# Reshaping an antibody interface with a HEPN domain protein

The target is a HEPN domain-containing protein from Bacteroidales: MNDELRKEIIQYRMESAEALLKEIDSHINNGFYNTAVNRMYYACFYSVSALLLHHLVDGVKTHEGVRQMFGKHFVTTGLLPKDFGKFYTILFARRSAADYEDFLNYDEQSVRELQPKTEAFIKAVHNLINK

The starting antibody Fv, numbered sequentially along each chain, is: VH: QVQLQQSGPRLVRPSQTLSLTCAISGDDIDLFGILYSWIRQSPSRGLEWLGRTDLENPGMNKYAVSVESRITVNPDTSRNQFTLQLNSVTPEDTALYYCARTSSILDLKFALDYWGQGTLVTVSS VL: QSALTQPASVSGSPGQSITISCTGTSSDVGRLYYIHWYQQHPDKAPKVLLYEASKRPSGVSSRFSGSKSGNTASLTISGLQAEDQADYHCQSGGILASWVFGGGTKLTVL

Here is the predicted structure of the unmutated complex.
């Protein structure tokens, strides 16, 4: 893979995570709680996808593959706290619930409790990329 | 196999908004990072890329400078589709309009692998 | 505003080799090196022929090859056949930039 192409994709994924973060307050304020949680998942997902590519973890093509390689390369190794592995797994499952059309009942308080965790997760991941 | 099916009016009056829809079928639901585009073609301009969206991340939308003041591309993930809105059209917007998409960006490939059937839109009184 | 220049037309006889050029400028679009080639027959949508200047998708004949040198990408068709008569478009753009098509080249097989 061309090194310039890889760097450009990493930057796109990091920018995607930041763009998704900027929308979360609007979704919560308009009562779109399922959308807000979905966007938190995708923000974390794009950040992890950037981290994996930065560390030359290739061949990851599915949401499940991203979750597994994140755990394997960054959580079990201690490069990131195990709480981030747990948090990502929670968001991953809540993304899947939306895919199964479960009638999840998020309220504003529960969604607002996730938001600072999402921001901390993404900050830590992007710091590893920039290190 | 991924298929892109276009719909929308074929005649639009000047100053109105051109609206087209591209419905997506056959996608693997677990794939992500696919970029969807609108492209138009006319004898005078050839192929002209208009803009793109990521269905899960419209904050990363990008538009061609030539139309950026008039264009919106809207994803609709609940219906697995995306739309083009081009405001304030003139006869110069008469063209064959295509929707198209890449493979997943995880495949590190940005060629437009899948194209819709095309919709000829005429802007006239 | 095409940043990619292609010849308007080229022609060749069956069995010959022909080359279609696509020349970018020093603009961000022209320097990203993500040149793709599309074949378009009359009344059909374009179809990707080559990606990343020289890579062939499955199902594309090895008669189609591509190269890049400096700001110019080249599509070469060897063993020219009647069905190769079509329009050929190059396209450039990285994932962070606007995408742009060349002006297109009409290939006539004589």
């Amino acid at each position: 893979m061309n090194d310039e192409l890889r760097k450009e994709i990493i930057q796109y994924r990091m920018e995607s995570a930041e763009a998704l973060l900027k929308e979360i307050d609007s979704h919560i304020n308009n009562g779109f709680y399922n959308t807000a949680v979905n966007r938190m998942y995708y923000a974390c997902f794009y950040s992890v996808s950037a981290l994996l590519l930065h560390h030359l973890v290739d061949g990851v093509k599915t949401h499940e593959g991203v979750r597994q390689m994140f755990g394997k390369h960054f959580v079990t190794t201690g490069l990131l706290p195990k709480d981030f592995g747990k948090f990502y797994t929670i968001l991953f499952a809540r993304r899947s619930a939306a895919d199964y059309e479960d009638f999840l009942n998020y309220d504003e308080q529960s969604v607002r409790e996730l938001q600072p965790k999402t921001e901390a997760f993404i900050k830590a991941v992007h710091n590893l990329i920039n290190k | 196999q991924v298929q892109l099916q276009q719909s929308g009016p074929r005649l639009v009056r000047p100053s109105q908004t051109l609206s087209l829809t591209c419905a997506i079928s056959g996608d693997d639901i677990d794939l992500f990072g696919i970029l969807y585009s609108w492209i138009r073609q006319s004898p005078s301009r050839g192929l002209e890329w208009l803009g793109r969206t990521d269905l899960e991340n419209p904050g990363m939308n990008k538009y061609a400078v030539s139309v950026e003041s008039r264009i919106t591309v809207n994803p609709d993930t609940s219906r697995n589709q995306f739309t083009l809105q081009l405001n304030s059209v003139t006869p110069e917007d008469t063209a064959l309009y295509y929707c198209a998409r890449t493979s997943s960006i995880l495949d590190l490939k940005f060629a437009l692998d899948y194209w819709g059937q095309g919709t000829l839109v005429t802007v006239s009184s | 505003q095409s940043a990619l220049t292609q010849p308007a037309s080229v022609s060749g006889s069956p069995g010959q080799s022909i080359t279609i050029s696509c020349t970018g400028t020093s603009s961000d679009v022209g320097r990203l090196y993500y040149i793709h080639w599309y074949q378009q027959h009359p009344d059909k949508a374009p179809k990707v022929l080559l990606y990343e200047a020289s890579k062939r998708p499955s199902g594309v004949s090895s008669r189609f090859s591509g190269s890049k040198s400096g700001n110019t990408a080249s599509l070469t068709i060897s063993g020219l056949q009647a069905e190769d008569q079509a329009d050929y478009h190059c396209q450039s753009g990285g994932i962070l930039a606007s995408w742009v098509f060349g002006g297109g080249t009409k290939l006539t097989v004589l």

Every structure and effect described here comes from a computational prediction, not from a measurement.

## Light CDR3 and heavy CDR1 and CDR2

The first candidate carries light L96R, replacing a leucine that rests against target E8, Q11 and Y12. Predicted affinity is essentially unchanged, so the starting Fv remains the working design. Arginine keeps those contacts and adds a backbone hydrogen bond to target E8 and a salt bridge to E15, gains that the cost of shedding water may cancel.

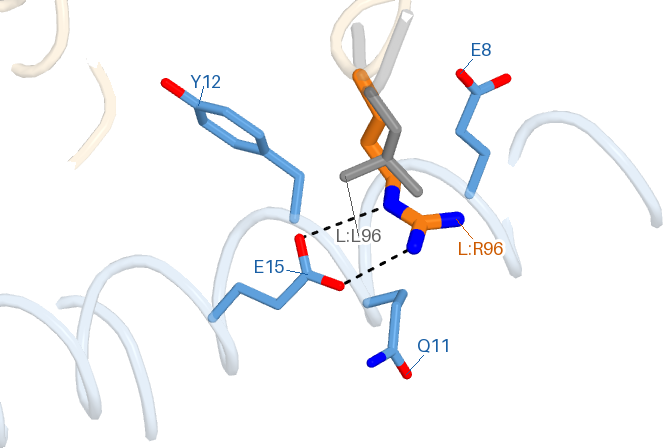
Light L96R, with the old side chain in gray, the new one in orange and target E8, Q11, Y12 and E15 in blue. Each close-up shows one of several predicted models, with close polar atoms joined by dashes; a bond that most other predictions lack is treated as absent in the text.

Heavy F32L removes an aromatic ring lying against target F45, H63 and V66. Predicted affinity again holds level, and phenylalanine stays. Leucine touches target Y42, F45 and H63, suggesting that another hydrophobic shape can cover this patch.

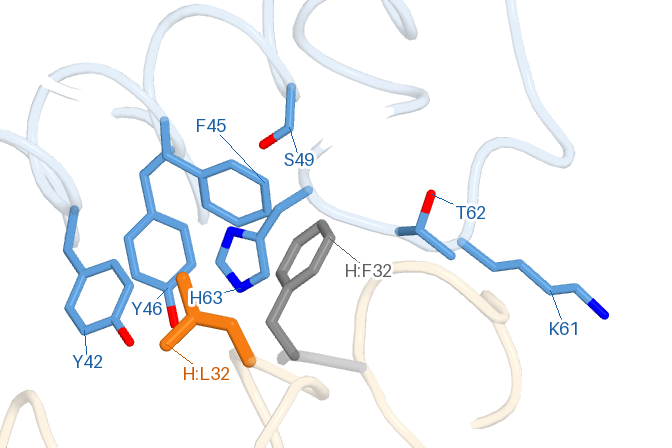
Heavy F32L beside target Y42, F45 and H63.

The next candidate combines heavy N57R and G59K with light G94A and I95L. Heavy N57 hydrogen-bonds to target S16 and touches L20, light I95 sits against target E8 and Y12, and both glycines only graze the target. Predicted affinity falls sharply, and the set is dropped. No reliable binding pose emerges. Crowding by the larger side chains is plausible, but no single mutation can be blamed.

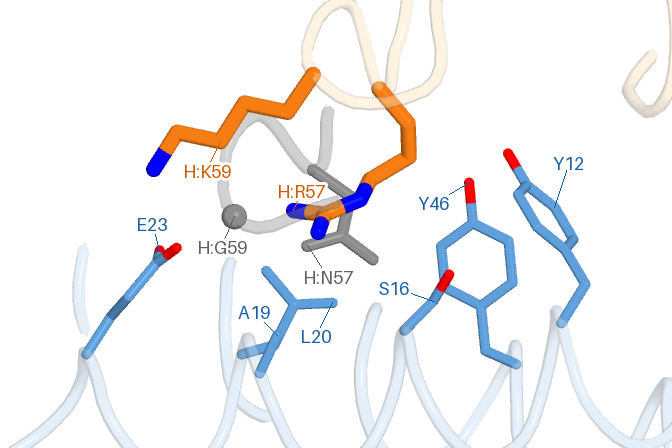
Heavy N57R and G59K near target S16, A19, L20 and E23.

Light I95W puts a double ring in place of the isoleucine against target E8 and Y12. This is a far poorer predicted binder and is discarded. The complex cannot be modelled with confidence, perhaps because tryptophan is too bulky to fit against this helix.

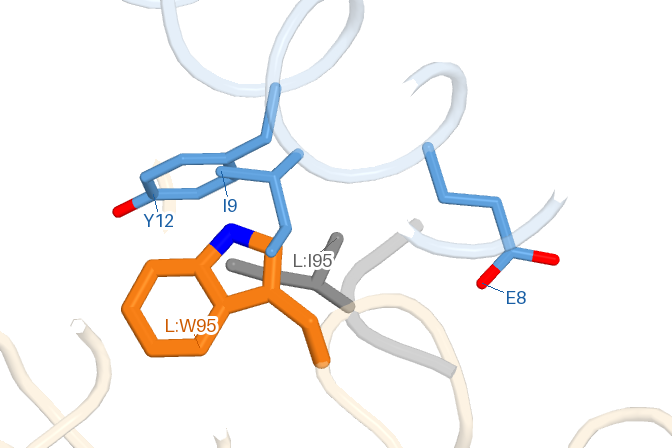
Light I95W beside target E8, I9 and Y12.

Heavy E56V replaces a glutamate that leans on target Y42. Predicted affinity rises, and the mutation enters the working design. Valine keeps that contact, touches target R39 and makes a backbone hydrogen bond to it. Heavy I105 also reaches target Y46, and heavy L106 reaches target F45 and T62, so the compact side chain may let the heavy loops settle closer in this setting.

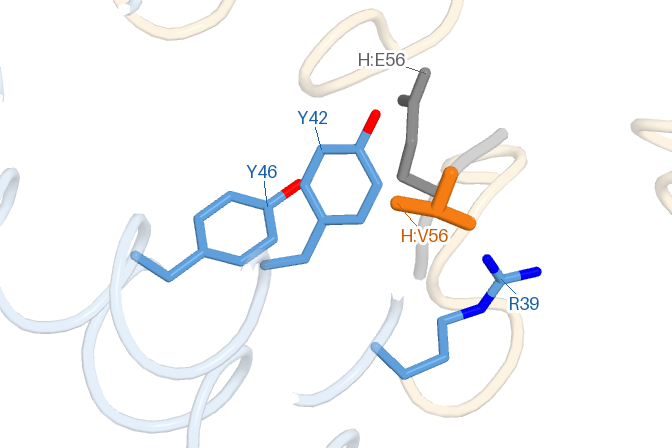
Heavy E56V with target R39, Y42 and Y46.

Heavy G33E adds a charged side chain where glycine only brushes target Y46. The result is a better predicted binder, so the working design now carries heavy G33E and E56V. The glutamate lies against target R13 and forms a salt bridge with it, while heavy D30 gains hydrogen bonds to the backbone of target H63. The new charge pair probably helps outweigh contacts lost by heavy F32 and I105.

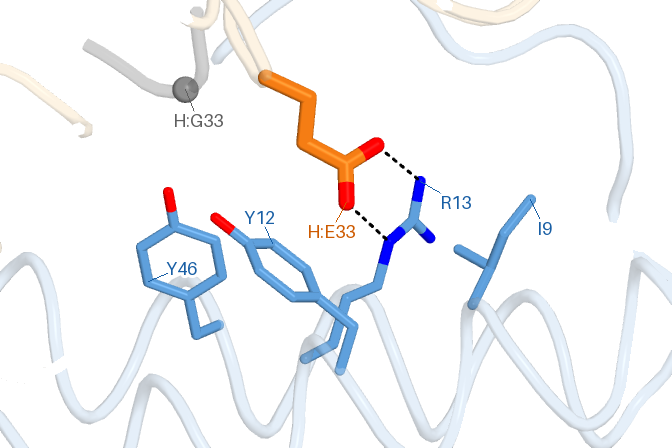
Heavy G33E among target I9, Y12, R13 and Y46.

## Around the target's N-terminal helix

Light I95Y exchanges an isoleucine that now makes a backbone hydrogen bond to target E8 as well as touching E8 and Y12. Predicted affinity falls, and isoleucine is retained. Tyrosine preserves these contacts and even adds target I9, so its own contacts do not explain the loss. Its bulk may shift the Fv, since heavy E33 no longer lies closely against target R13.

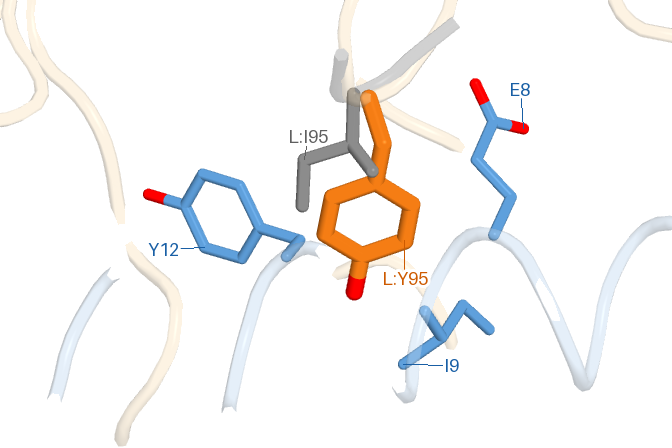
Light I95Y against target E8, I9 and Y12.

Another candidate joins heavy D54G and I105M with light Y33N and I95Y. Heavy D54 hydrogen-bonds to target Y46, heavy I105 touches target I9, light Y33 touches target E4, and light I95 meets target E8 and Y12. Predicted affinity falls steeply, and none of the mutations is kept. There is no dependable pose to interpret. Light I95Y is unfavorable alone, but the contributions of the others cannot be separated.

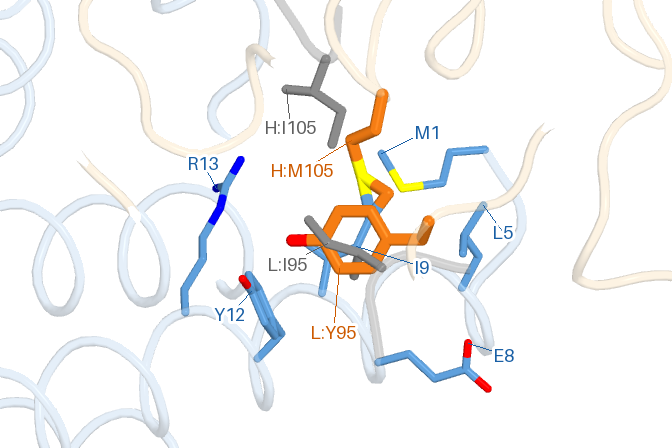
Heavy I105M and light I95Y near target L5, E8, I9, Y12 and R13.

## Heavy CDR1 and the CDR3 loops

Heavy L31E makes an acid of the leucine resting on target K61. Predicted affinity hardly moves, leaving the working design as it is. Despite the opposite charges, no salt bridge forms with that lysine: the glutamate merely skims target K61 and H63, and probably stays largely in water.

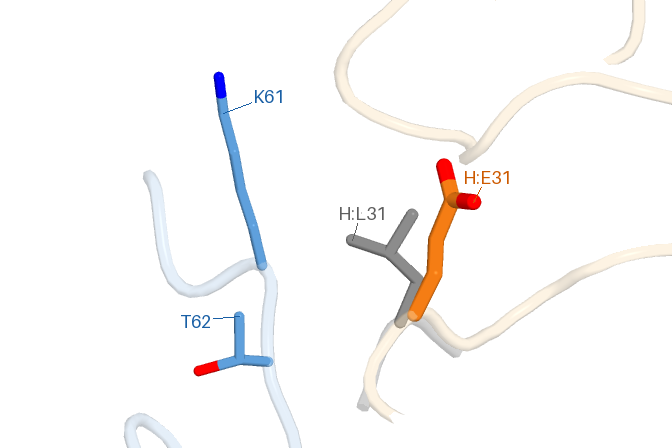
Heavy L31E next to target K61 and T62.

Heavy T102N alters a CDR3 threonine with no consistent target contact. It gives a poorer predicted binder and is set aside. Asparagine makes no lasting contact either, but heavy D30 loses hydrogen bonds to the backbone of target H63 and E64, and heavy L106 leaves target G59. The threonine may therefore support the shape of the binding loops.

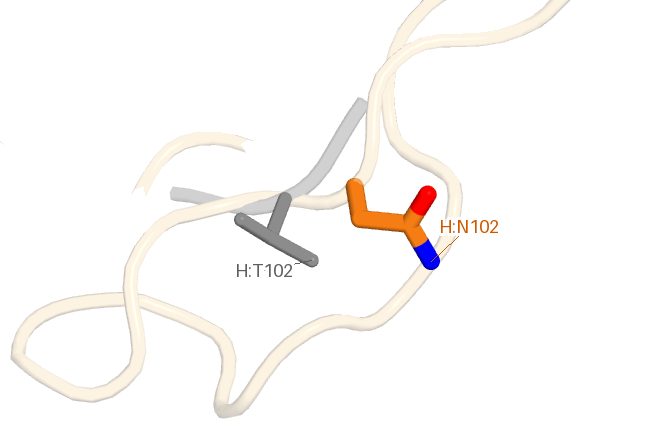
Heavy T102N, with no target residue close enough to be drawn.

Heavy I29P replaces an isoleucine that touches target Y100 and makes a backbone hydrogen bond to target R95. The candidate is a comparable predicted binder and is not adopted. Proline makes only glancing contact with target H63 and R95, which suggests that the isoleucine's contacts contribute little.

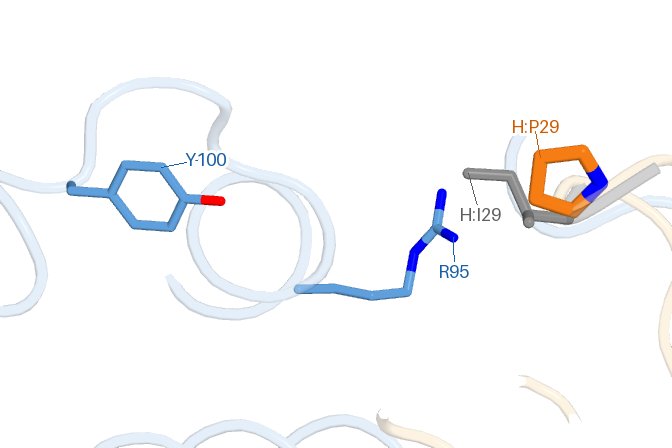
Heavy I29P near target R95 and Y100.

Light I95R brings a positive charge to the position where isoleucine meets target E8 and Y12. Predicted affinity falls a long way, and the mutation is rejected. Arginine scarcely reaches target E8 and loses Y12, while light L96 parts from target Q11. Taken with the tryptophan and tyrosine results, this points to a site suited to a compact hydrophobic side chain, despite the nearby acid.

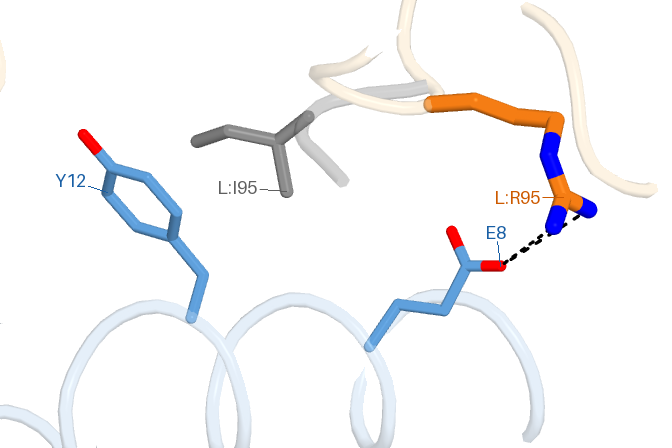
Light I95R with target E8 and Y12.

## The heavy loops around target Y42 and H63

Heavy D30Y replaces an aspartate that touches target T62 and hydrogen-bonds to the backbone of H63 and E64. This is a poorer predicted binder, so aspartate stays. Tyrosine only brushes target H63, heavy F32 loses that histidine, and heavy D107 loses its salt bridge to target K61. A short carboxylate suits the exposed backbone amides at the start of a helix, and probably anchors the loop that way here.

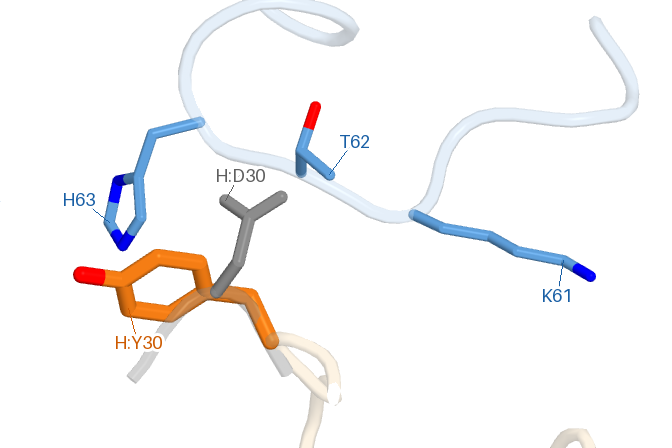
Heavy D30Y near target K61, T62 and H63, with the old binder laid onto the new pose.

Heavy V56Y enlarges the valine that contacts target R39 and Y42. Predicted affinity is about the same, and valine remains. Tyrosine keeps target Y42 but gives up R39, while heavy N57 gains a hydrogen bond to target S16 and heavy D30 a salt bridge to target R95. These changes seem to balance.

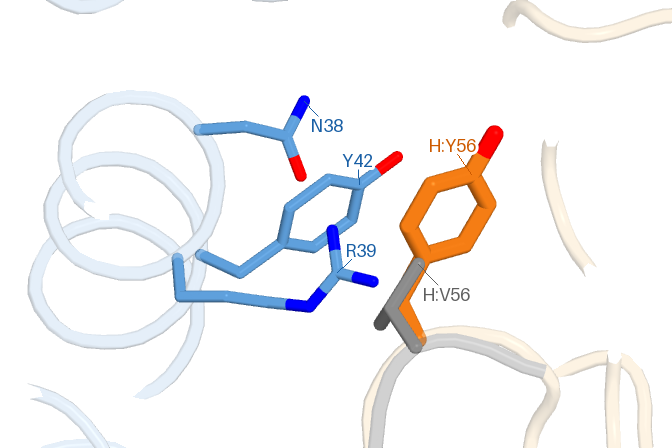
Heavy V56Y beside target N38, R39 and Y42.

Heavy D30S puts a small, neutral side chain in place of the aspartate engaging target T62, H63 and E64. Predicted affinity falls, and the working design is unchanged. Serine hardly meets target H63, and heavy F32 and D107 lose the same contacts as with tyrosine. Since both a small and a large replacement do this, the missing carboxylate is a likelier cause than size.

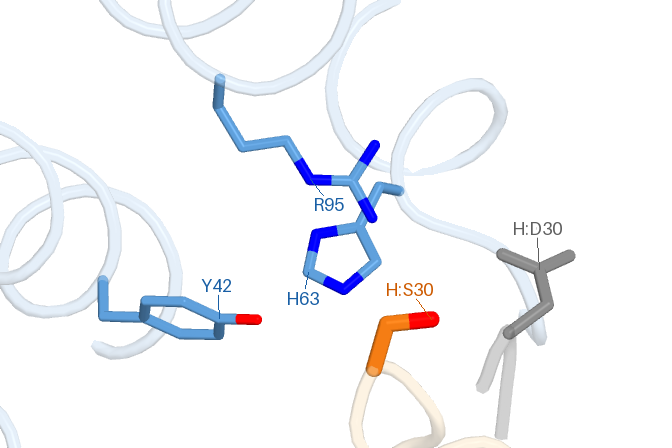
Heavy D30S near target Y42, H63 and R95, with the old binder laid onto the new pose.

Heavy I29P, L31E, V56E and L106T come together in one candidate. Beforehand, heavy I29 contacts target R95 and Y100, heavy L31 target K61, heavy V56 target R39 and Y42, and heavy L106 target G59, V60 and K61. Predicted affinity rises, and all four mutations enter the working design.

The restored heavy E56 keeps the backbone hydrogen bond to target R39, hydrogen-bonds to target Y42 and H63, and forms a salt bridge with target R95, as heavy D30 now does too. Heavy F32 gains a backbone hydrogen bond with target K61. Heavy P29 retains the backbone bond to target R95, heavy E31 grazes target K61 and T62, and heavy T106 touches only target G59. Valine outperforms glutamate in the earlier setting, so the accompanying mutations may position the glutamate differently, but none can be credited alone.

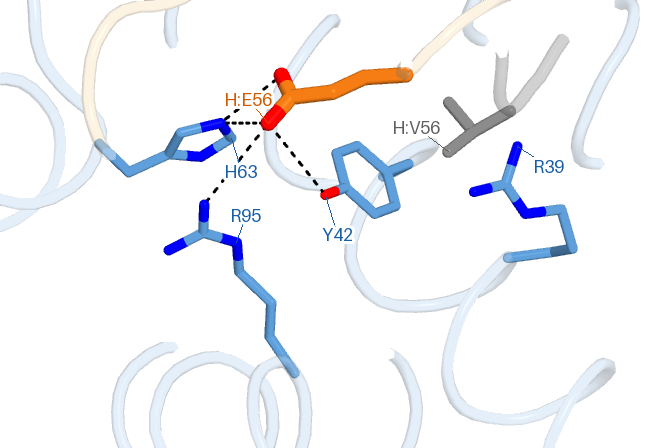
Heavy V56E among target R39, Y42, H63 and R95.

## The whole interface

This working design is the best of the series and a far better predicted binder than the start. It differs by heavy I29P, L31E, G33E and L106T, with heavy position 56 back at glutamate.

Its sequence is: VH: QVQLQQSGPRLVRPSQTLSLTCAISGDDPDEFEILYSWIRQSPSRGLEWLGRTDLENPGMNKYAVSVESRITVNPDTSRNQFTLQLNSVTPEDTALYYCARTSSITDLKFALDYWGQGTLVTVSS VL: QSALTQPASVSGSPGQSITISCTGTSSDVGRLYYIHWYQQHPDKAPKVLLYEASKRPSGVSSRFSGSKSGNTASLTISGLQAEDQADYHCQSGGILASWVFGGGTKLTVL

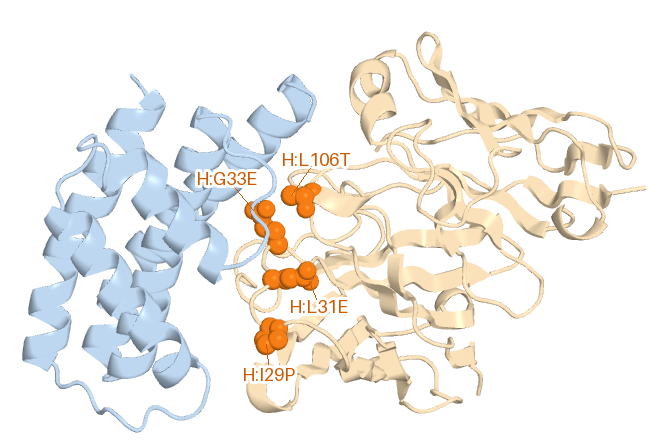
The whole final complex, with the target in pale blue, the binder in pale orange and side chains that differ from the start as orange spheres.

The predictions favor well-placed acids on the heavy chain: aspartate at 30 for the target backbone around H63 and E64, and glutamate at 33 for target R13. Heavy position 56 depends on its surroundings, with valine preferred in the starting Fv, tyrosine later matching it, and glutamate reaching target H63 and R95 in the best design.

They also favor hydrophobic side chains of suitable size: phenylalanine or leucine at heavy 32 against target F45 and H63, and isoleucine at light 95 against target E8 and Y12. Light 96 accepts either leucine or arginine. Heavy D107 pairs with target K61 and heavy F110 covers target L5 and I9, though neither is tested by mutation.

The changes to avoid, according to the predictions, are aromatic rings or arginine at light 95, loss of the carboxylate at heavy 30, and asparagine in place of heavy T102, even though that residue makes no steady contact with the target.